A phenylalanine sits in a loop between an arginine and a glycine, next to a stretch of β-sheet that mixes hydrophobic side chains with serine and threonine. This site belongs to a gliding motility-associated C-terminal domain-containing protein from Haliscomenobacter, possibly represented here by a single domain, and the binder is a nanobody. All structures are predictions, and every statement about binding comes from a computed assessment of their interfaces, with nothing measured.

Target sequence: MTTATTAPDYPHTENTNTCACEIYVPNVFSPNGDSKNDVFKAVPGTSCSLSQFSLKVFDRFGAMVFESSSTDEGWDGSFKGQNAPSATYIYVVQYELNEDTKKLPKVNSGSVALIR

Starting nanobody: QWQLVESGGGLVQAGGSLRLSCTASGFTVSSNMMGWYRQTAGNEREWVAFIFISGKTLYADSVKGRFTISRDNAKNTVYLQMNSLKPEDTAVYYCAAWDFSGMFGGGFKVYWGQGTPVTVSS

Predicted complex (target, then binder):
């Protein structure tokens, strides 16, 4: 009985139809201190060249609970020294892409669930 | 059950104005967060404006000073007043509503209208 599991070779099919910068924003995080999904942040792709960046997070009433100008910073689910409630929050990501001789402004927004 | 119907789109020359309407049924606009998005062919929907439950508003930088989101609670309607229109504003505009009543760990649902097309000619 063979039990060898061969990992499949990575396909060598190149998809070169786009090299655009993608910024991934998760839709859920769980700040419970286990070092897994404890922080909500935007994750730029490897080909991203940004000149400006902003992440803002709001509750459903419009109060801003987090903001940052660095892709390295994330929200740990705290607000004014206390745990923000488990709820759905709204984020707005704004940035500028560097492309040759110009900067291209971009905006994205969505929802993120804070789960405890 | 929750439905959104957009109206007010059309053809307008650059520099002109339009007011979009989004009439809601199944919920009240004053008790829910509402917003406008727009979409051009082959692209993802782009955020335009929010109006939060408190009445606070927020705008994308590309429309600040030209667009105004508002609501009329008596008509259960959200508006997008679009002034100083540019050809770059050409898109299908969508109204959105957030149902926060799903409470398990951020359970929520976003409802969309079918959109209203806006064409800004140069």
């Amino acid at each position: 009985m063979t039990t060898a599991t061969t990992a499949p070779d990575y396909p060598h099919t190149e998809n070169t139809n786009t090299c655009a910068c993608e910024i991934y924003v998760p839709n859920v995080f769980s700040p419970n201190g286990d070092s897994k999904n404890d922080v909500f942040k935007a994750v730029p792709g490897t080909s991203c060249s940004l000149s400006q960046f902003s992440l803002k997070v709001f509750d459903r009433f419009g109060a801003m609970v987090f903001e940052s100008s660095s892709t390295d910073e994330g929200w740990d689910g705290s607000f004014k020294g206390q745990n923000a409630p488990s709820a759905t929050y709204i984020y707005v990501v704004q940035y500028e892409l560097n492309e040759d001789t110009k900067k291209l402004p971009k905006v994205n927004s969505g929802s993120v669930a804070l789960i405890r | 059950q929750w439905q959104l119907v957009e109206s007010g789109g059309g053809l307008v020359q650059a520099g002109g104005s339009l007011r979009l309407s989004c009439t809601a049924s199944g919920f009240t606009v004053s008790s829910n967060m509402m917003g406008w998005y727009r979409q051009t062919a082959g692209n993802e929907r782009e955020w335009v404006a929010f109006i939060f439950i408190s009445g606070k508003t927020l705008y994308a930088d590309s429309v600040k000073g030209r667009f105004t989101i508002s609501r009329d609670n008596a008509k259960n309607t959200v508006y997008l007043q679009m002034n100083s229109l540019k050809p770059e504003d050409t898109a299908v505009y969508y109204c959105a509503a957030w149902d926060f009543s799903g409470m398990f760990g951020g359970g929520f649902k976003v409802y969309w209208g079918q959109g209203t097309p806006v064409t800004v000619s140069s």

Residues are numbered sequentially along each chain, without an antibody numbering scheme. At the start, the nanobody's CDR2 meets the target's Arg60, Phe61 and Gly62 loop and the neighbouring Phe58. Binder Met33, Trp47 and Phe50 cover the sheet around target Ile90, Val92, Val107 and Ser109, and binder Tyr37 hydrogen-bonds to that serine. CDR3 reaches target Arg60, Thr88 and Ser111. Each step makes one change to the baseline, the best design so far, and is compared with it.

The first step, p.Phe108Tyr in CDR3, is predicted to impair binding. The phenylalanine rests against target Thr88 and Ser111, whereas the tyrosine keeps only Ser111 and the nanobody shifts on the target. The added hydroxyl may be hard to accommodate where the ring originally lies. Phe108 stays.

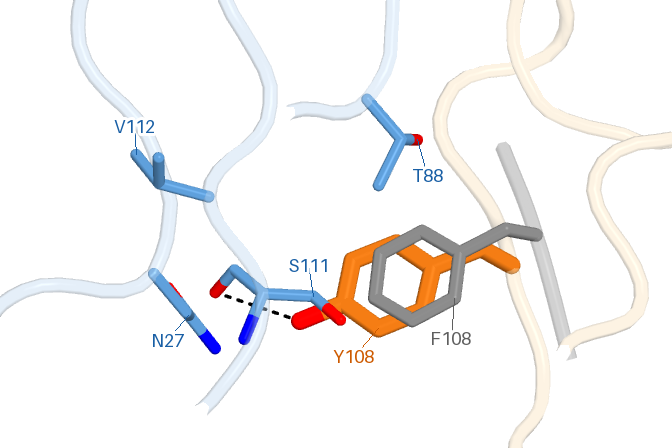
The p.Phe108Tyr change, with the old side chain in gray, the new one in orange and target Asn27, Thr88, Ser111 and Val112 in blue. Only one of the repeated predictions is pictured each time, with dashes for its possible hydrogen bonds; only those that persist from model to model count as bonds in the text.

With p.Ile53Ser in CDR2, computed binding goes down. The isoleucine lies against target Arg60 and Phe61, and its backbone hydrogen-bonds to that of Arg60. The serine variant cannot be placed reliably, so its contacts are unknown, but a small polar side chain would offer this loop less nonpolar surface.

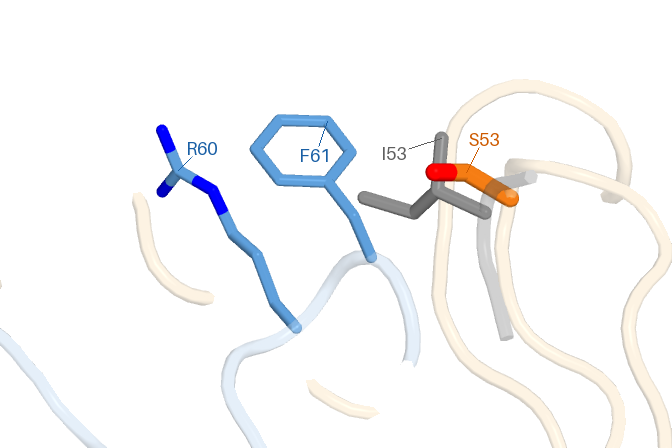
The p.Ile53Ser variant laid onto the baseline pose, beside target Arg60 and Phe61.

Next door, p.Phe52Leu gives a nanobody predicted to bind far more weakly. Binder Phe52 spans target Phe58, Arg60, Phe61 and Gly62, and with leucine no dependable arrangement of the complex emerges. Leucine is hydrophobic too, which suggests that the size or flat face of the ring matters.

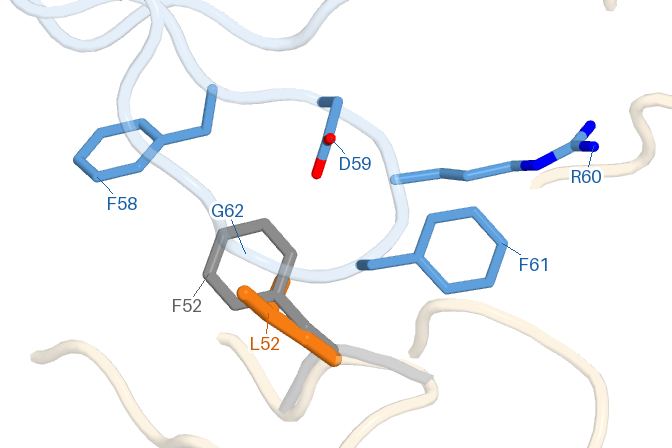
The p.Phe52Leu variant laid onto the baseline pose, with target Phe58 through Gly62.

Computed binding also falls steeply with p.Phe52Ile. Isoleucine branches close to the backbone and probably cannot reproduce the ring's broad contact with the target loop. The modelled complex is too uncertain to show what it does instead.

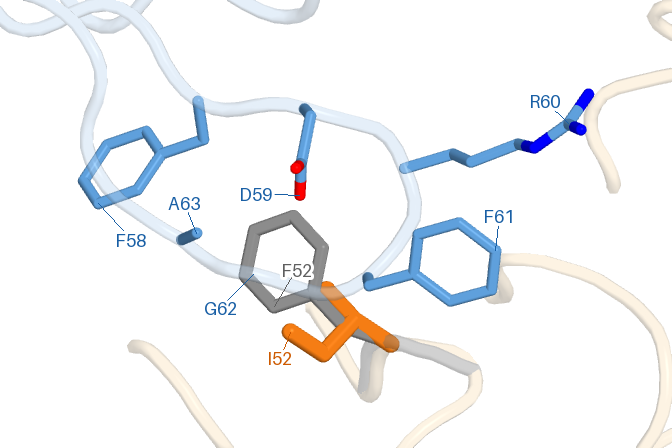
The p.Phe52Ile variant superimposed on the baseline pose, with target Phe58 through Ala63.

The change p.Phe52Val is predicted to impair binding severely. Valine is shorter still and would leave much of the space between target Phe58 and Phe61 uncovered, although the nanobody's position is again unresolved.

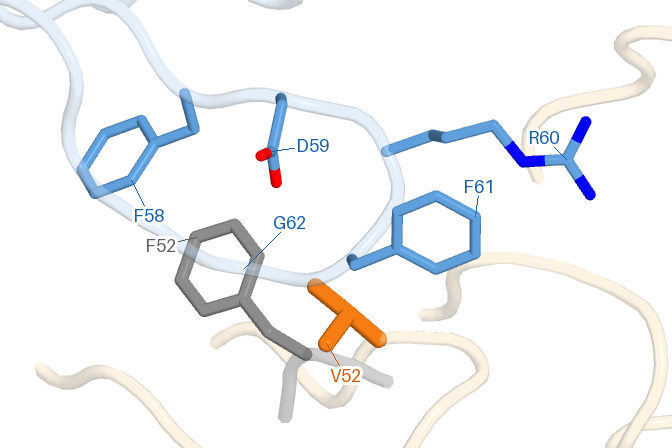
A close view of p.Phe52Val with target Phe58 through Gly62.

With p.Ile53Trp, the nanobody is expected to bind much more weakly. A large, rigid indole replaces the compact side chain beside target Arg60 and Phe61, and no trustworthy binding geometry results. Together with the serine result, this suggests that the position favors a hydrophobic group of moderate size.

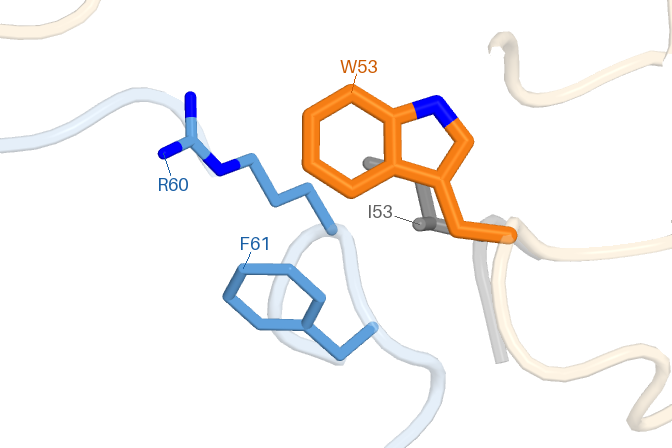
The p.Ile53Trp change beside target Arg60 and Phe61.

The step p.Phe52Tyr sends computed binding sharply down. Tyrosine retains the ring that lies against the target loop, yet this variant also lacks a reliable placement. Aromatic character alone is evidently insufficient, perhaps because the hydroxyl finds neither room nor a hydrogen-bond partner. The starting design remains the baseline.

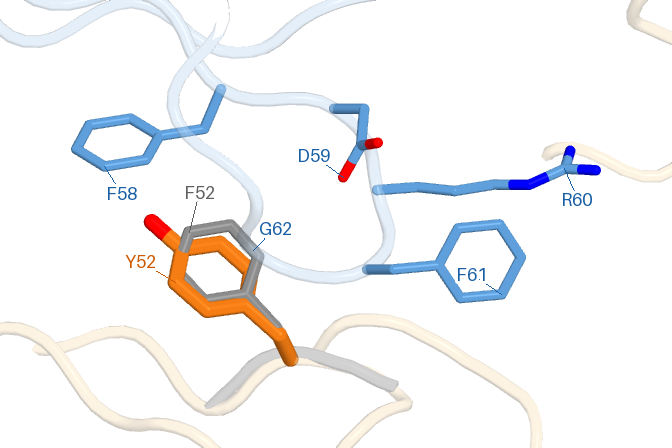
The p.Phe52Tyr variant laid onto the baseline pose, with target Phe58 through Gly62.

In CDR3, p.Phe100Arg leaves predicted binding about the same. The phenylalanine's packing against target Arg60 and Thr88 gives way to a backbone hydrogen bond to Arg60, and the nanobody settles differently. The new arginine also brings its positive charge close to that of Arg60. These gains and costs may roughly cancel, and the change is not kept.

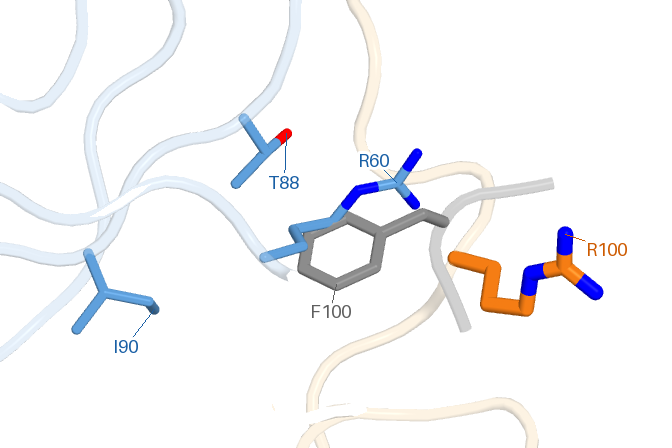
The p.Phe100Arg change with target Arg60, Thr88 and Ile90.

The adjacent change p.Ser101Gly is predicted to improve binding. Neither residue makes lasting contact with the target, although framework Glu46 of the binder now meets target Val107. Glycine allows backbone angles that are unfavorable for other residues and may let CDR3 adopt a more comfortable shape, an explanation the contacts cannot confirm. Gly101 enters the baseline.

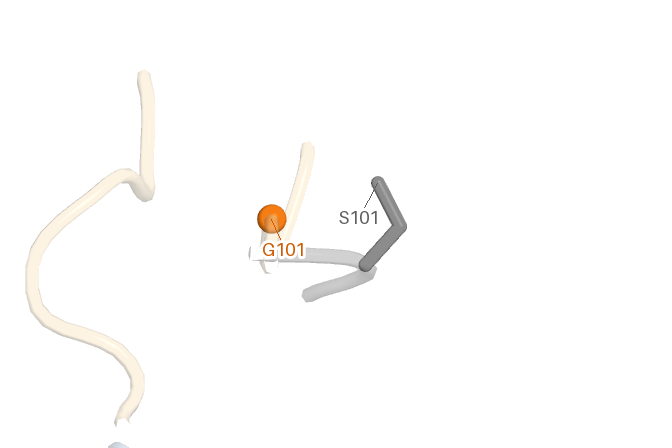
The p.Ser101Gly change, with no target residue near enough to be drawn.

With p.Val110Asp, also in CDR3, computed binding goes up substantially. This position has no persistent target partner before or after. Elsewhere, binder Asp61 gains a backbone hydrogen bond to target Gln94, while binder Phe50 loses contact with target Ser109. That exchange does not readily explain so large an effect, and the aspartate may act indirectly through the shape of the loop. The baseline now carries both Gly101 and Asp110.

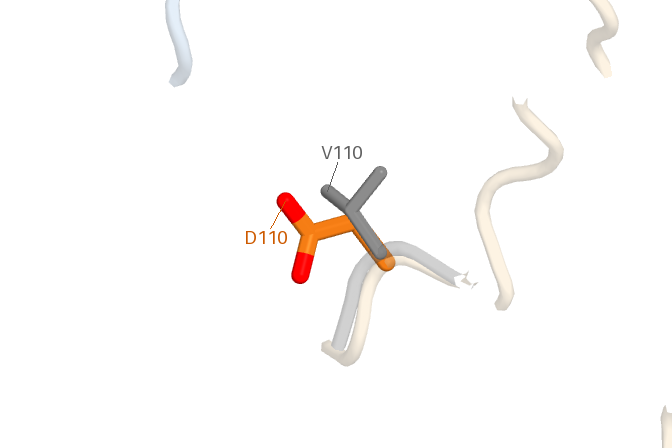
A close view of p.Val110Asp, with no target residue in drawing range.

On this new baseline, p.Phe52Thr is predicted to weaken binding greatly. A short, polar, branched side chain replaces the ring that covers target Phe58 and the adjoining loop, and the complex can no longer be modelled with confidence. The CDR3 changes apparently do not relieve the dependence on Phe52.

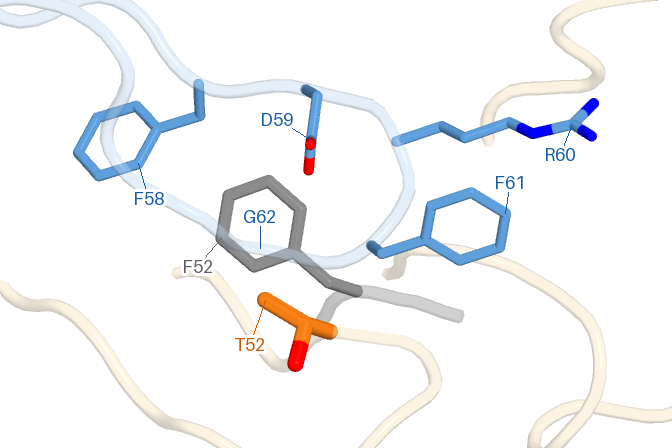
The p.Phe52Thr change with target Phe58 through Gly62.

The p.Ile53Arg variant is predicted to bind more weakly. Arginine still touches target Phe61 but loses both the packing and the backbone hydrogen bond with target Arg60. Binder Phe52 also parts from Arg60, while binder Gly101 gains a backbone hydrogen bond to it. A long, positively charged side chain is plausibly a poorer neighbour for that arginine, and Ile53 is retained.

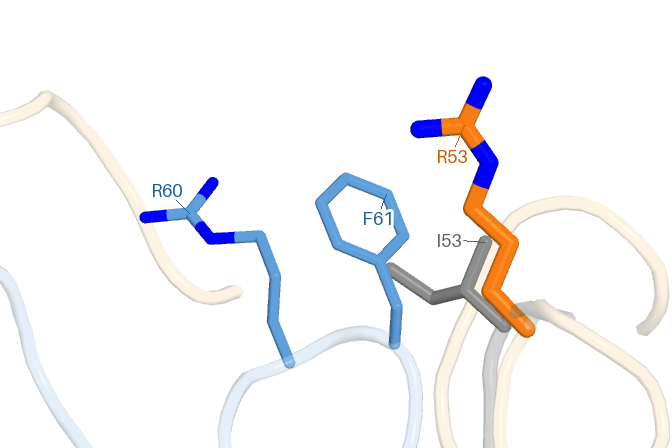
The p.Ile53Arg change beside target Arg60 and Phe61.

Computed binding holds steady with p.Lys56Thr in CDR2. The binder's lysine lies against target Gly62 and hydrogen-bonds to its backbone, whereas threonine only grazes target Phe61 and Gly62. The lost bond seems to be worth little, as is common where water can take a partner's place. The baseline keeps its lysine.

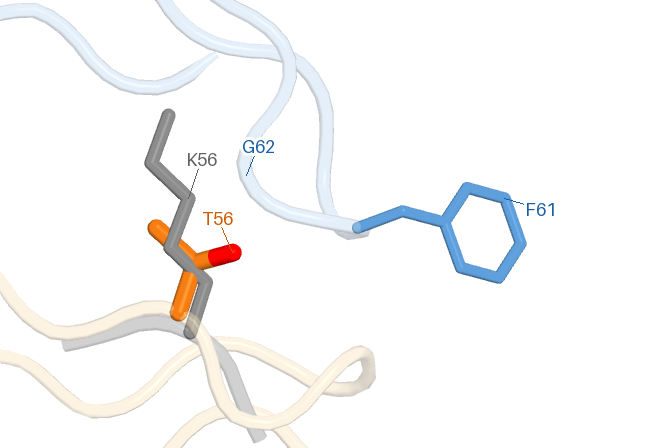
The p.Lys56Thr change with target Phe61 and Gly62.

In CDR3, p.Gly105Gln lowers computed binding markedly. The glycine makes only glancing contact with target Ala87 and Thr88, and the glutamine finds no stable partner, though binder Phe50 regains target Ser109. These contacts do not account for the size of the loss. The loop may need glycine's flexibility or small size here, and Gly105 stays.

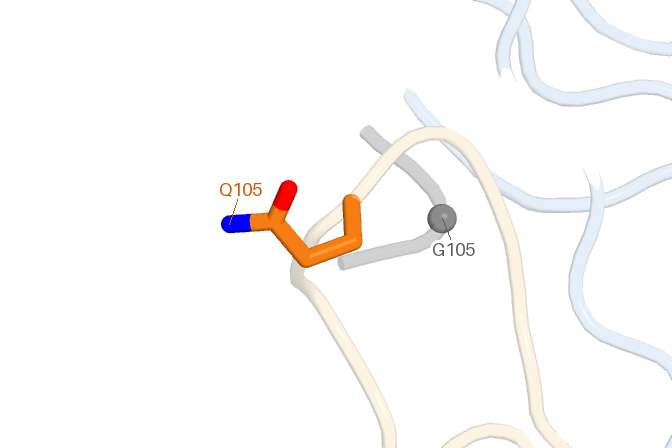
The p.Gly105Gln change, with the old binder laid onto the new pose and no target residue close enough to draw.

The change p.Phe52Asn is predicted to impair binding heavily. Asparagine touches target Gly62 and hydrogen-bonds to its backbone, but gives up the ring's contacts with Phe58, Arg60 and Phe61. Binder Ile53 leaves target Arg60, moving its backbone hydrogen bond to Phe61. On the sheet, binder Tyr37 gains packing against target Ser109 as Trp47 loses it, and binder Phe50 reaches target Phe58. A polar bond and these adjustments appear to be poor compensation for the ring.

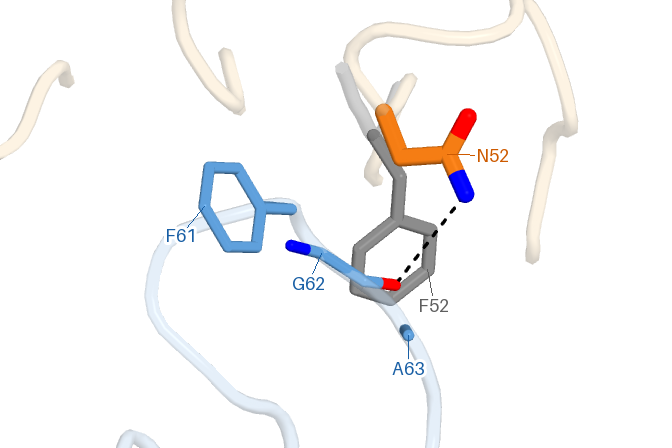
The p.Phe52Asn change, with the old binder laid onto the new pose, beside target Phe61, Gly62 and Ala63.

When p.Ile53Trp is made again, now alongside Gly101 and Asp110, computed binding drops far below the baseline. As before, the isoleucine's fit against target Arg60 and Phe61 gives way to an uncertain complex. The same result in both backgrounds points to a local mismatch with the bulky indole.

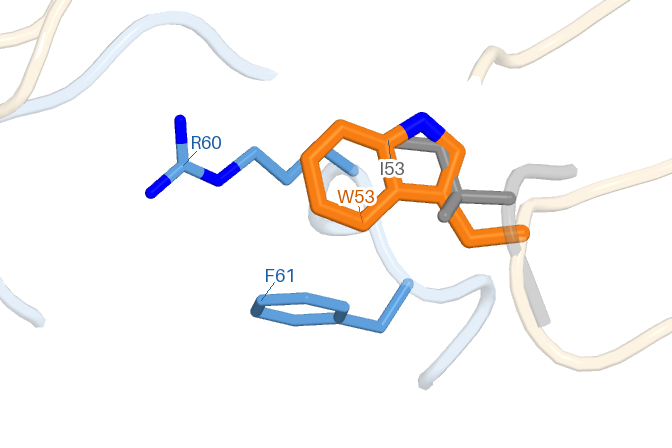
A close view of p.Ile53Trp with target Arg60 and Phe61.

At the end of CDR2, p.Leu58Phe makes no appreciable difference to predicted binding. The new ring keeps leucine's contact with target Phe58 and adds target Met64, while binder Phe108 gains target Ile90. However, binder Trp47 loses target Ser109, binder Ile53 loses its packing and backbone bond with target Arg60, and binder Lys64 approaches the like charge of target Lys56. Extra contact in one place seems to be paid for in another, and the change is not adopted.

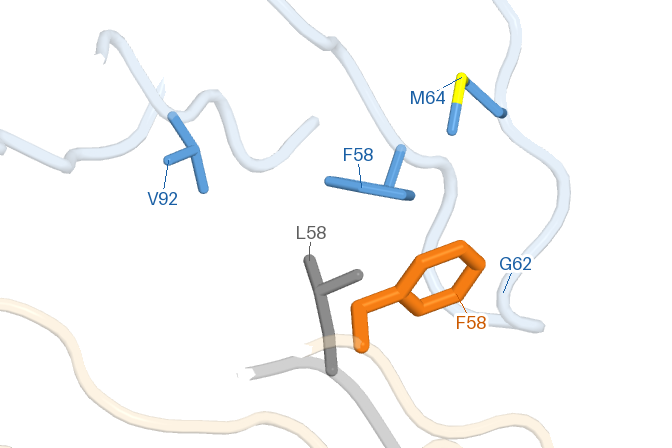
The p.Leu58Phe change with target Phe58, Gly62, Met64 and Val92.

With p.Leu58Ala, the nanobody is predicted to bind more tightly. Alanine still reaches target Phe58. As in the phenylalanine variant, binder Trp47 loses target Ser109 and binder Lys64 nears target Lys56, but this time Ile53 keeps its hold on target Arg60. A methyl group may let CDR2 seat more easily than leucine does, though the contacts show no clear source of the gain. Ala58 joins the baseline.

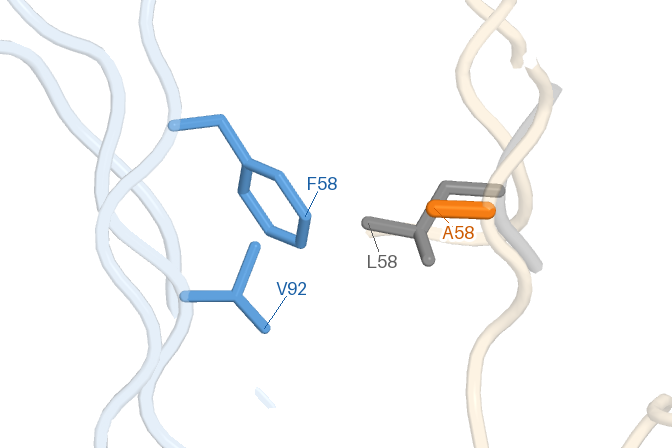
The p.Leu58Ala change with target Phe58 and Val92.

Computed binding is essentially unchanged by p.Phe104Arg in CDR3. The phenylalanine leans on target Ile115, whereas the arginine has no consistent contact with the target. That hydrophobic contact therefore appears to contribute little, and the baseline stays as it is.

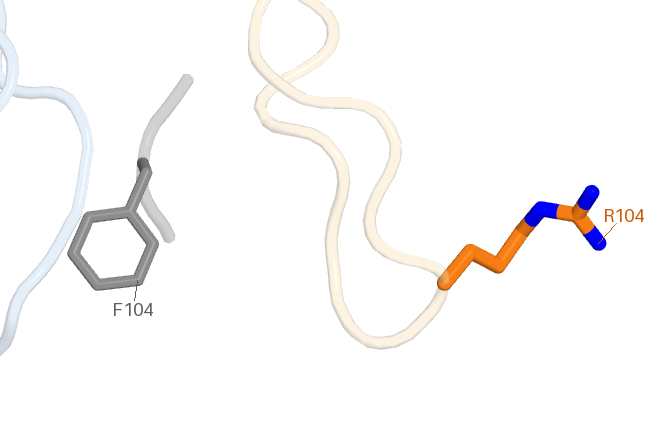
The p.Phe104Arg change, with the old binder laid onto the new pose and no target residue near enough to show.

The best design of the series combines p.Leu58Ala, p.Ser101Gly and p.Val110Asp. Its interface is modelled with confidence, and it is predicted to bind far more tightly than the starting nanobody.

Final nanobody: QWQLVESGGGLVQAGGSLRLSCTASGFTVSSNMMGWYRQTAGNEREWVAFIFISGKTAYADSVKGRFTISRDNAKNTVYLQMNSLKPEDTAVYYCAAWDFGGMFGGGFKDYWGQGTPVTVSS

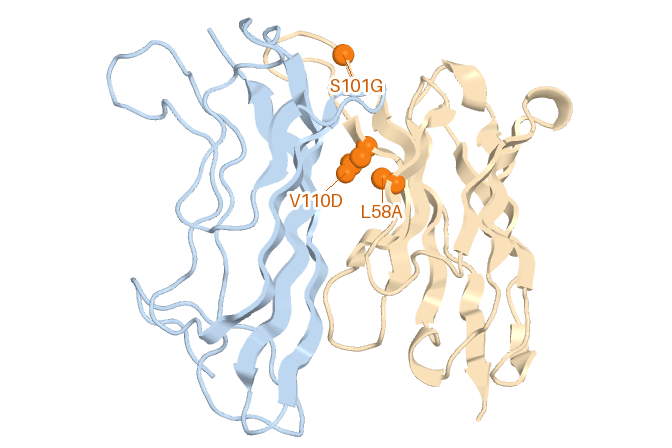
The whole final complex, with the target in pale blue, the binder in pale orange and the side chains that differ from the start as orange spheres.

Against this target, the predictions favor above all a close fit to Phe58 and the loop from Arg60 to Gly62. Binder position 52 calls for phenylalanine, since every aliphatic or polar replacement tried, and even tyrosine, sharply lowers computed binding. Position 53 suits the medium-sized hydrophobic isoleucine, with its backbone bonded to target Arg60, and serine, arginine and especially tryptophan are best avoided. Across the sheet, binder Met33, Tyr37, Trp47 and Phe50 cover target Ile90, Val92, Val107 and Ser109, although no step tests them directly. Beside target Thr88 and Ser111, binder position 108 fares better with phenylalanine than with tyrosine.

Around this core, the predictions favor small residues in the binder: alanine at 58, glycine at 101, and glycine over glutamine at 105. They also strongly prefer aspartate to valine at 110, which, like position 101, matters without steadily touching the target. Binder positions 56, 100 and 104 each tolerate the polar or charged replacement tried, but gain nothing from it. The favored binder thus preserves Phe52 and Ile53, avoids needless bulk nearby, and is tuned through CDR3 residues that probably shape the loop.